# Reading an antibody interface, swap by swap

A tyrosine sits on a helix of our target, the probable mesentericin-Y105 immunity protein from Lactobacillales, offering a ring to pack against and a hydroxyl for hydrogen bonding. Around it lie both hydrophobic and charged side chains. What should an antibody Fv put against such a surface? All the structures and outcomes we discuss are computed, and none is measured.

Target: MKKKYRYLEDSKNYTSTLYSLLVDNVDKPGYSDICDVLLQVSKKLDNTQSVEALINRLVNYIRITASTYKIIFSKKEEELIIKLGVIGQKAGLNGQYMADFSDKSQFYSVFDQ

Starting design: VH: QVQLQESGPGLVKPSETLSLTCTVSGFPVSGANWHWVRQAPGKGLEWLGVIDKSGTPKYNTPFTSRLTISVDTSKNQFSLKLSSVTAADTAVYYCARESSHSFPHWGQGTLVTVSS VL: EIVLTQSPDFQSVTPKEKVTITCRASQSVFLVLHWYQQKPDQSPKLLIKHAAILQSGIPSRFSGSGSGTDFTLTINSLEAEDAATYYCQQAYDKPWTFGQGTKLEIK

Co-folded model of the target and the binder:
Amino acid sequence: MKKKYRYLEDSKNYTSTLYSLLVDNVDKPGYSDICDVLLQVSKKLDNTQSVEALINRLVNYIRITASTYKIIFSKKEEELIIKLGVIGQKAGLNGQYMADFSDKSQFYSVFDQ
Amino acid sequence: QVQLQESGPGLVKPSETLSLTCTVSGFPVSGANWHWVRQAPGKGLEWLGVIDKSGTPKYNTPFTSRLTISVDTSKNQFSLKLSSVTAADTAVYYCARESSHSFPHWGQGTLVTVSS
Amino acid sequence: EIVLTQSPDFQSVTPKEKVTITCRASQSVFLVLHWYQQKPDQSPKLLIKHAAILQSGIPSRFSGSGSGTDFTLTINSLEAEDAATYYCQQAYDKPWTFGQGTKLEIK
Repeated sequence: MKKKYRYLEDSKNYTSTLYSLLVDNVDKPGYSDICDVLLQVSKKLDNTQSVEALINRLVNYIRITASTYKIIFSKKEEELIIKLGVIGQKAGLNGQYMADFSDKSQFYSVFDQ
Repeated sequence: QVQLQESGPGLVKPSETLSLTCTVSGFPVSGANWHWVRQAPGKGLEWLGVIDKSGTPKYNTPFTSRLTISVDTSKNQFSLKLSSVTAADTAVYYCARESSHSFPHWGQGTLVTVSS
Repeated sequence: EIVLTQSPDFQSVTPKEKVTITCRASQSVFLVLHWYQQKPDQSPKLLIKHAAILQSGIPSRFSGSGSGTDFTLTINSLEAEDAATYYCQQAYDKPWTFGQGTKLEIK
């Protein structure tokens, strides 16, 4: 419970700030996908069994998508992704078991569709 | 740039079907999510529903049984049908284009009156 | 569904003064909260998107702030042309909803 609150507050702050920086580019390929995933993660943060695992999947998705679309993040955006990465690294193996980190569907439930 | 224009009958009898079309210019209808919003006279804005890029609609809960939103890509239009109308359905109806989950583009609106 | 409650419902304001309108959501909407201006017989006009991003073509006297459940629209130096009804809108979760509106009049 205390561990969840520690990472949860930071994760909410970093994801919200990153979203606000990226959304100006939302019509560009890759950015629209990253913004959508950030929104879906924000919906799941309060109810996830592991904040760290969810954030690890988020960071991997962001990095793969940015590589795919040749997105170069600003200094401030990169700092936020790194801070999220630090949180995600605490997940250990649970965060590493996603079958396809490039797949947006991992962030949706059946009922979100 | 992107322009939206609502068209359809301004008067509909109770129990009949309200039918509106939004004609889109300057942007392909297949390239965005399209919404209908209405405003009863002197009242606030009410979201009715959306049709997304894949052609999948989502409707506001009170309208699930009466509302159909559809797309005609050959005419670059999307449409609204609202069945079994009553006086409570009298409103200005707006079509809107979604960008980044907000509405930067709206039609001019068309008043539909439901009256005997 | 997420209910948005605006405050005040109505305000009469002297030109050049600062105006603050609030929007409170019944549950968190993250940053997905937008502000619209509507003048009589006109379509709504997007002012602020994603809580704080000024829409292109909107004067810099308009600003927005907030996250989660509490949001604010500010007009720093009110102009006569700003007399209108203002709506907040959430697009975090469907059904998308609007606040009840805030009508601003010029004294």

Numbering runs sequentially along each chain and follows no antibody scheme. Binder residues are labelled VH or VL.

At the start, target Tyr19 meets VL Phe30 and VL His50. VL Leu31 touches target Ser16, VL Ile53 lies against target Val23 and Asp24, and VL Tyr92 and Asp93 engage target Lys43. VH Ser100 rests on target Val26. We compare each mutant with the working design, the best one so far.

## 1. VH His101 to Arg and VL His50 to Trp

Is this pair of swaps likely to harm binding?

Result: Yes, predicted binding is far worse, and we keep the starting design. VH His101, in CDR-H3, only grazes target Tyr19 and Leu39, while VL His50, in CDR-L2, lies against target Tyr19 and Val23. The mutant cannot be placed reliably on the target. Tryptophan may be too bulky here, but we cannot separate its effect from the arginine's.

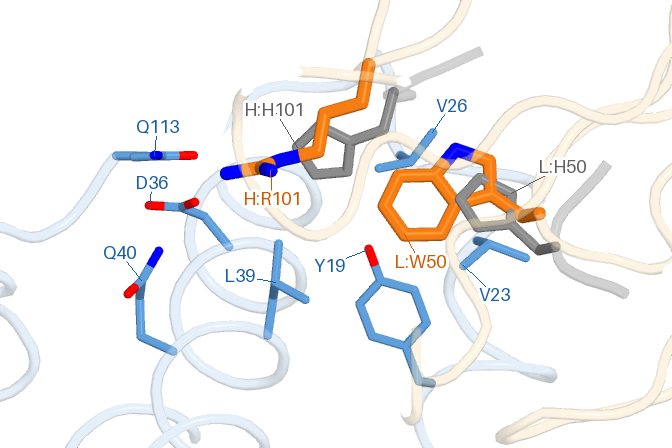
VH His101 to Arg and VL His50 to Trp, with old side chains gray, new ones orange, and target residues including Tyr19, Val23 and Leu39 blue. Throughout, dashed lines are the polar contacts of just the one model drawn; only those that persist from model to model count as bonds in the text.

## 2. VL Phe30 to Gln

How would you classify this swap: expected to enhance affinity, reduce it or leave it alone?

Result: It is predicted to reduce affinity sharply, so we drop it. The phenylalanine, in CDR-L1, sits against target Ser16, Tyr19 and Ser42. With glutamine, no trustworthy complex emerges. A flexible, polar amide is probably a poor substitute for a flat, nonpolar ring.

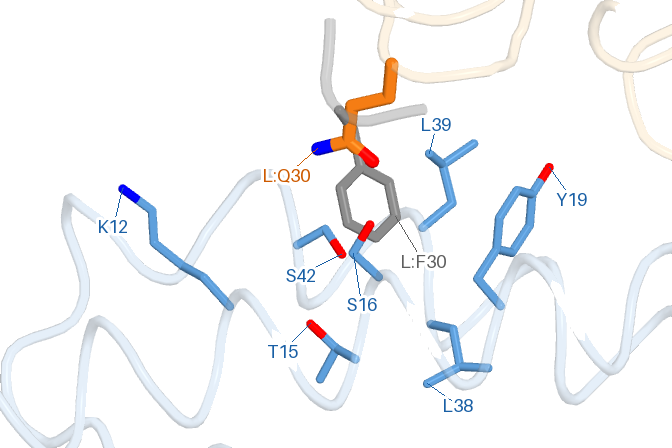
VL Phe30 to Gln, with target residues including Ser16, Tyr19 and Ser42.

## 3. VL Leu31 to His

Does this mutant lose predicted affinity for the target?

Result: Yes, a great deal, and leucine stays. This CDR-L1 residue touches only target Ser16, yet with histidine the whole binding arrangement becomes uncertain. That modest contact hardly explains so large a loss, though a rigid, polar ring may fit poorly beside the helix.

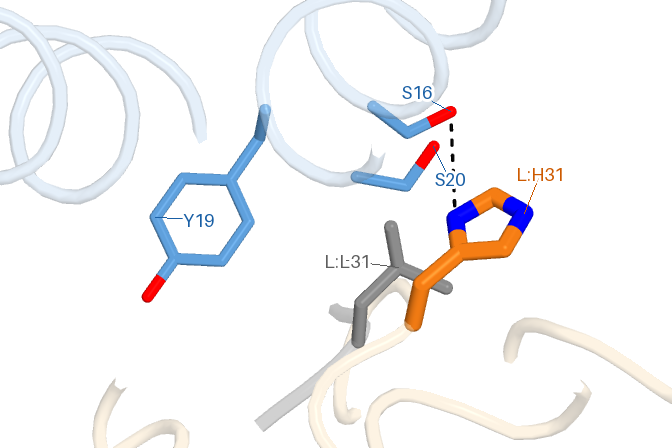
VL Leu31 to His, with target Ser16, Tyr19 and Ser20.

## 4. VL Phe30 to Tyr and VL Tyr92 to Arg

Would these swaps hurt the binder's modelled grip?

Result: Yes, the modelled grip weakens greatly, and neither is kept. VL Tyr92, in CDR-L3, lies against target Leu39 and Lys43 and forms hydrogen bonds with the lysine residue. The mutant has no dependable placement. Arginine may be repelled by that lysine, and the added hydroxyl at VL position 30 may lack room near target Ser16 and Ser42. Either could be responsible.

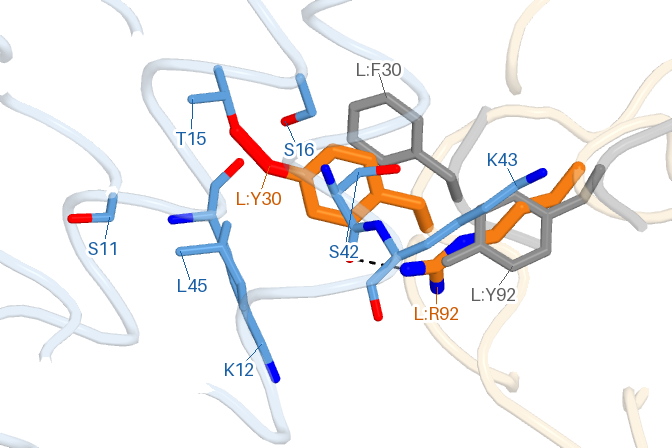
VL Phe30 to Tyr and VL Tyr92 to Arg, with target residues including Ser16, Ser42 and Lys43.

## 5. VL Phe30 to Asn and VL Leu31 to Thr

Do these swaps compromise predicted binding relative to the working design?

Result: Yes, severely, and the starting design stands. Smaller, polar side chains replace the hydrophobic pair that covers target Ser16, Tyr19 and Ser42, and the prediction settles on no convincing complex. Together with mutants 2 and 3, this suggests that CDR-L1 needs nonpolar bulk here.

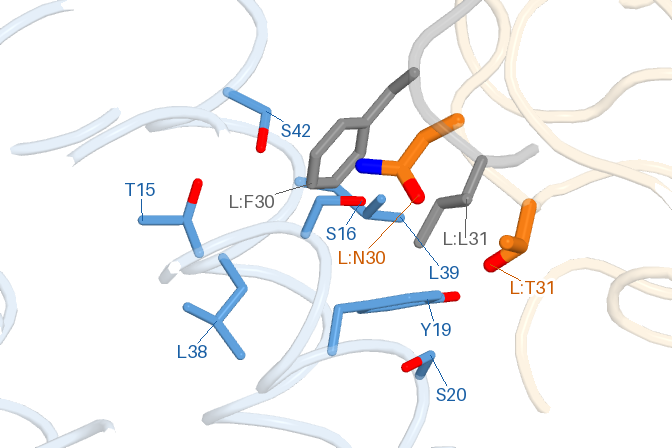
VL Phe30 to Asn and VL Leu31 to Thr, with target residues including Ser16, Tyr19 and Ser42.

## 6. VH His101 to Tyr

A quick question: should this swap make the antibody bind better?

Result: Yes, predicted binding improves, and this becomes the working design. Where histidine merely brushes target Tyr19 and Leu39, tyrosine settles against Leu39 and forms a hydrogen bond with target Asp36. Its longer reach plausibly lets it serve a hydrophobic neighbour and an acidic one together.

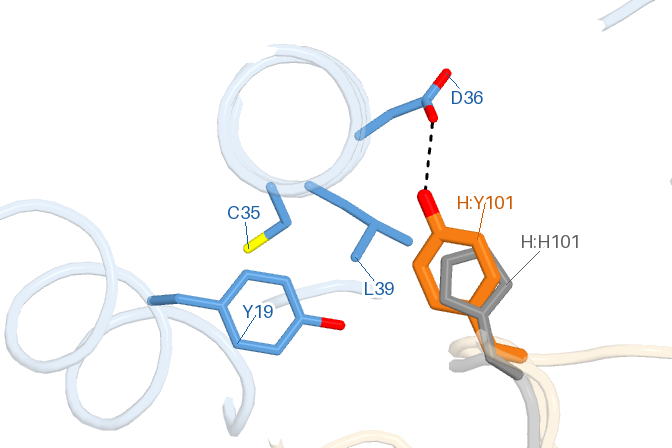
VH His101 to Tyr, with target Tyr19, Cys35, Asp36 and Leu39.

## 7. VL Val32 to Met

Is this swap likely to be harmful to binding?

Result: No, it is predicted to be neutral, so valine stays. In CDR-L1, valine already touches target Leu39. Methionine keeps that contact and reaches target Tyr19, but VL Ile53 slips off target Asp24. The gain and the loss may simply cancel.

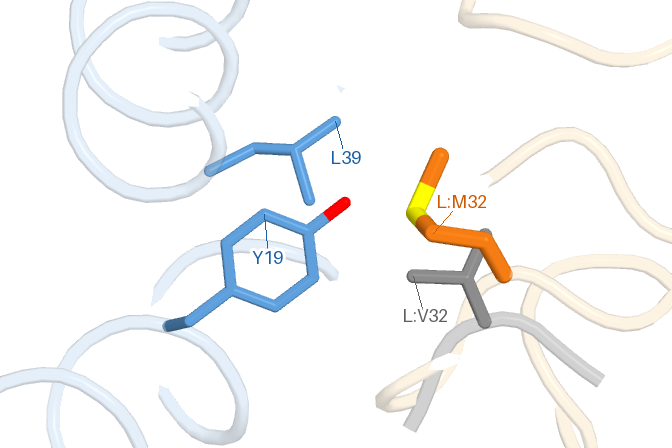
VL Val32 to Met, with target Tyr19 and Leu39.

## 8. VH Tyr101 to Arg and VH Ser102 to Asp

Would you expect this mutant to be affinity-enhancing, affinity-reducing or neutral?

Result: It is predicted to enhance affinity, and both swaps go forward. Arginine still lies against target Leu39, but gives up the hydrogen bond to target Asp36 and brings its positive charge near target Lys43. VH position 102 has no steady target contact before or after.

Those local contacts do not explain the gain. Elsewhere, VL His50 gains a hydrogen bond to target Tyr19 and VL Ile53 gains contact with target Val23, so the pair may help the interface settle. Suspicion in mutant 1 now leans toward the tryptophan, although that mutant also lacks the aspartate.

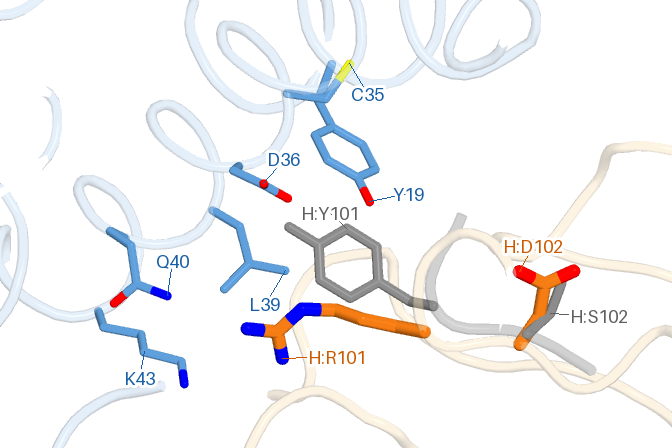
VH Tyr101 to Arg and VH Ser102 to Asp, with target residues including Asp36, Leu39 and Lys43.

## 9. VH Arg101 to Trp and VL His50 to Ile

Is affinity expected to drop with these swaps?

Result: Yes, predicted affinity falls steeply, and we keep neither. Tryptophan adds contact with target Cys35 and Asp36 while retaining Leu39. Isoleucine still touches target Val23 but cannot make histidine's hydrogen bond to target Tyr19. VL Phe30 also loses target Leu39, and VL Leu31 loses Tyr19. The VL losses seem to outweigh the new packing, though either swap could drive the decline.

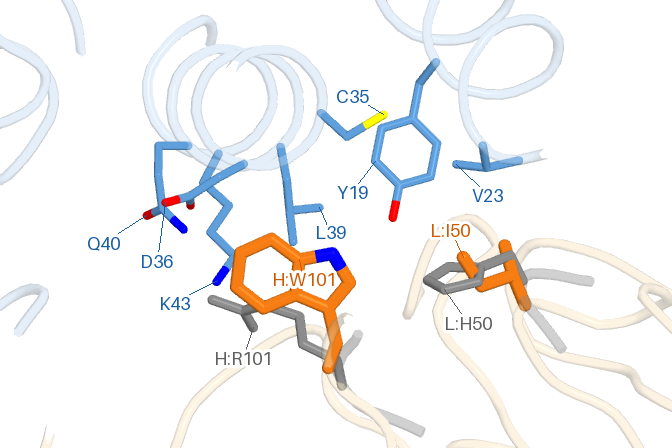
VH Arg101 to Trp and VL His50 to Ile, with target residues including Tyr19, Val23, Asp36 and Leu39.

## 10. VH Ser100 to Phe

Would this swap loosen the predicted hold on the target?

Result: No, the predicted hold becomes far stronger, and phenylalanine joins the working design. Serine, in CDR-H3, reaches only target Val26. The ring keeps that contact and spreads across target Tyr19, Val23, Ser32, Cys35 and Asp36. It appears to fill a largely hydrophobic hollow that serine leaves open, shielding it from water. As the only swap, it earns the credit.

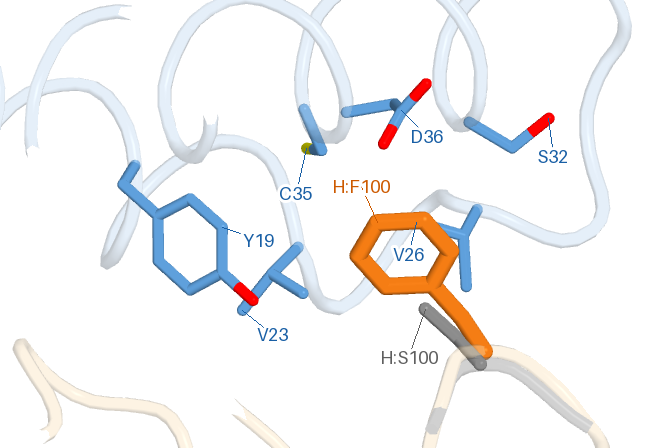
VH Ser100 to Phe, with target Tyr19, Val23, Val26, Ser32, Cys35 and Asp36.

## 11. VH Phe100 to Tyr

Does adding this hydroxyl compromise computed binding?

Result: No, it roughly matches the working design, which keeps phenylalanine. Tyrosine preserves the ring contacts and adds hydrogen bonds to the side chain and backbone of target Asp36. Meanwhile, VH Arg101 is no longer close to target Lys43, and VL Ile53 loses target Val23. Why no gain? A hydroxyl must shed water to enter an interface, and its new bonds may only repay that cost.

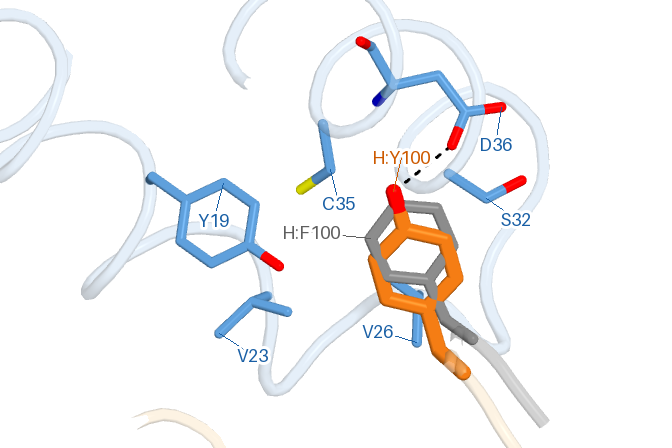
VH Phe100 to Tyr, with target Tyr19, Val23, Val26, Ser32, Cys35 and Asp36.

## 12. VH Arg101 to Leu

Your first instinct: does leucine improve predicted binding?

Result: No, it stays about the same, and arginine remains. In the current working design, arginine forms a salt bridge with target Asp36 and lies against Leu39, near Lys43. Leucine only skims target Tyr19 and Leu39. VH Phe100 also loses target Ser32, and VL Tyr92 loses hydrogen bonds to target Ser42 and the Lys43 backbone. Relief from charge repulsion may offset these losses, but the contacts alone do not explain the tie.

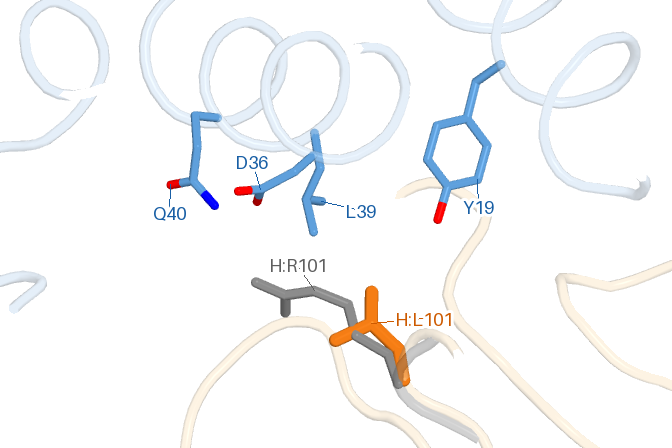
VH Arg101 to Leu, with target Tyr19, Asp36, Leu39 and Gln40.

## 13. VH Lys58 to Val and VL Asp93 to Glu

Are these swaps likely to damage binding?

Result: No, the predicted effect is neutral, and neither goes forward. In CDR-H2, the short valine gives up lysine's contact with target Gln113. In CDR-L3, glutamate keeps aspartate's charge but loses its salt bridge, scarcely meeting target Lys43. VL Tyr92 also loses its hydrogen bond to that residue's backbone. These contacts seem dispensable, perhaps because water readily replaces them.

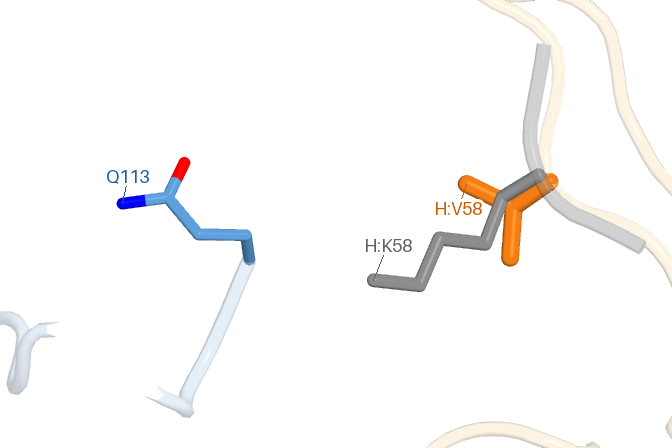
VH Lys58 to Val, with target Gln113.

## 14. VH Arg101 to Glu and VL Leu31 to Gln

Where would you place this mutant: higher, lower or unchanged in predicted affinity?

Result: Far lower, and we discard both swaps. Glutamate forms a hydrogen bond with target Tyr19 but forfeits arginine's contacts with Asp36 and Leu39. Glutamine trades leucine's packing, which now spans target Ser16, Tyr19 and Ser20, for a hydrogen bond to Ser16. The salt bridge from VL Asp93 to target Lys43 also disappears. Lost nonpolar contact would echo mutant 3, and an acid near target Asp36 may hurt too, but we cannot divide the blame.

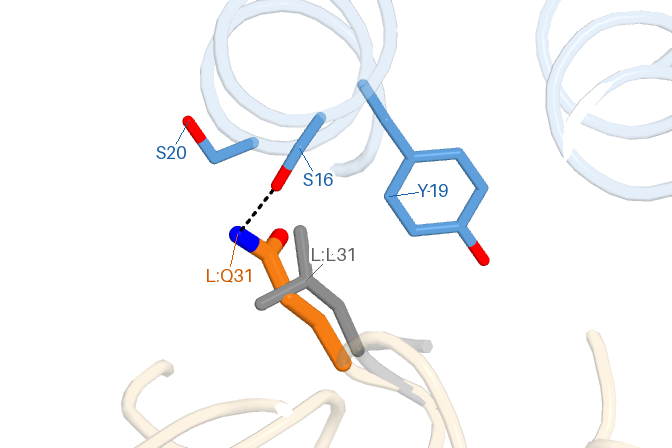
VL Leu31 to Gln, with target Ser16, Tyr19 and Ser20.

## 15. VH Ser99 to Arg

Does this swap cost the binder any computed affinity?

Result: No, it is about level, and serine stays. This CDR-H3 serine has no lasting contact with the target. Arginine reaches out to form a hydrogen bond with the backbone of target Asp24 and a salt bridge with Asp27. VL Lys49 gains a salt bridge to Asp24, while VL Ile53 loses target Val23. Charge pairs at a surface often yield little, and restraining long side chains may consume the benefit here.

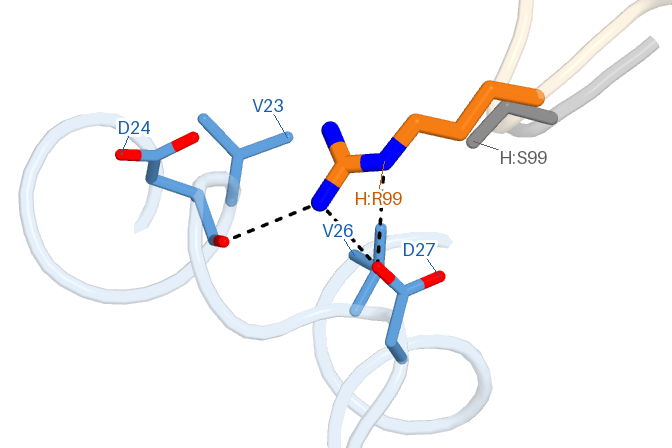
VH Ser99 to Arg, with target Val23, Asp24, Val26 and Asp27.

## 16. VH Arg101 to Phe and VL Asp93 to Glu

Would this pair weaken the modelled grip?

Result: No, binding is expected to hold steady, and the working design is unchanged. Phenylalanine preserves the contact with target Leu39, dropping both the salt bridge to Asp36 and the like charge near Lys43. Glutamate makes no steady contact in place of aspartate's salt bridge, and VL Tyr92 again loses its bond to the target Lys43 backbone. Neither salt bridge looks essential.

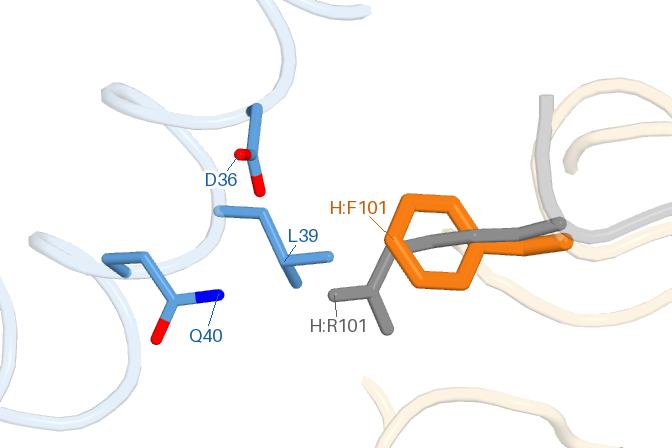
VH Arg101 to Phe, with target Asp36, Leu39 and Gln40.

## 17. VH Ser54 to Arg

Does this swap set predicted binding back relative to the working design?

Result: No, the two are about equal, and we keep serine. Neither side chain makes steady contact with the target from this CDR-H2 position, so the added length and charge probably have nothing to act on.

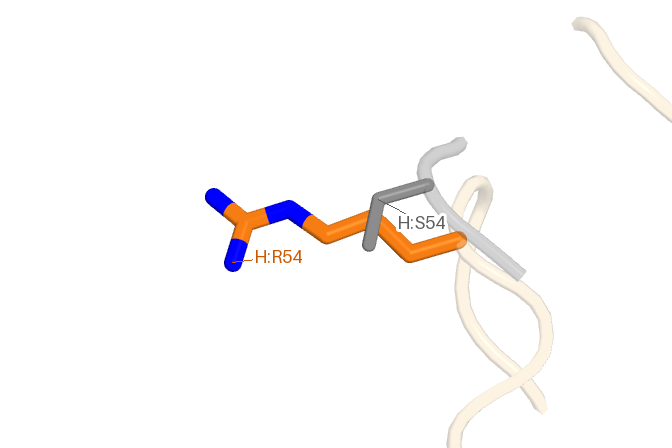
VH Ser54 to Arg, with no target residue near enough to be drawn.

## What does this target want from a binder?

The best design in the series is mutant 10, which differs from the start by VH Ser100 to Phe, VH His101 to Arg and VH Ser102 to Asp. It ranks far above the start, and its interface is predicted with confidence.

Final design: VH: QVQLQESGPGLVKPSETLSLTCTVSGFPVSGANWHWVRQAPGKGLEWLGVIDKSGTPKYNTPFTSRLTISVDTSKNQFSLKLSSVTAADTAVYYCARESFRDFPHWGQGTLVTVSS VL: EIVLTQSPDFQSVTPKEKVTITCRASQSVFLVLHWYQQKPDQSPKLLIKHAAILQSGIPSRFSGSGSGTDFTLTINSLEAEDAATYYCQQAYDKPWTFGQGTKLEIK

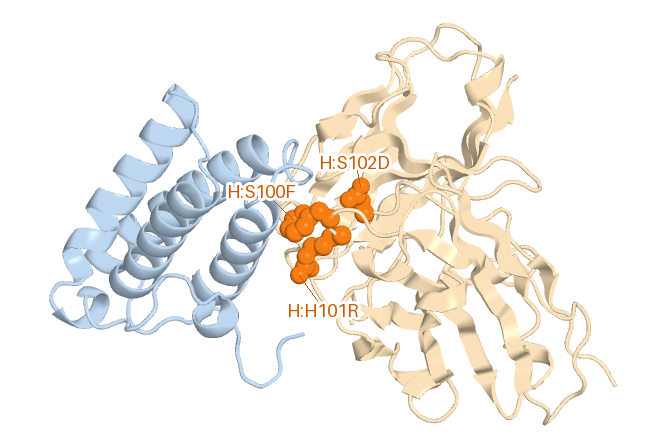
The final complex, with the target pale blue, the binder pale orange and the side chains that differ from the start as orange spheres.

Above all, the predictions favor nonpolar packing around target Tyr19. That means an aromatic ring at VH position 100, either phenylalanine or tyrosine, against target Tyr19, Val23, Val26 and Cys35. It also means keeping VL Phe30 and Leu31 over target Ser16 and Tyr19. VL His50, bonded to Tyr19, and VL Tyr92, beside target Leu39 and Lys43, look worth preserving, though each is changed only alongside another swap.

VH position 101, facing target Leu39, is more permissive. With VH Phe100 and Asp102 present, designs carrying arginine, leucine or phenylalanine there fare alike, while tryptophan and glutamate appear only in pairs that fare badly.

The predictions argue against polar replacements at VL positions 30 and 31. They also give little reason to chase extra salt bridges or hydrogen bonds at the margins, where such contacts come and go with little change in predicted binding.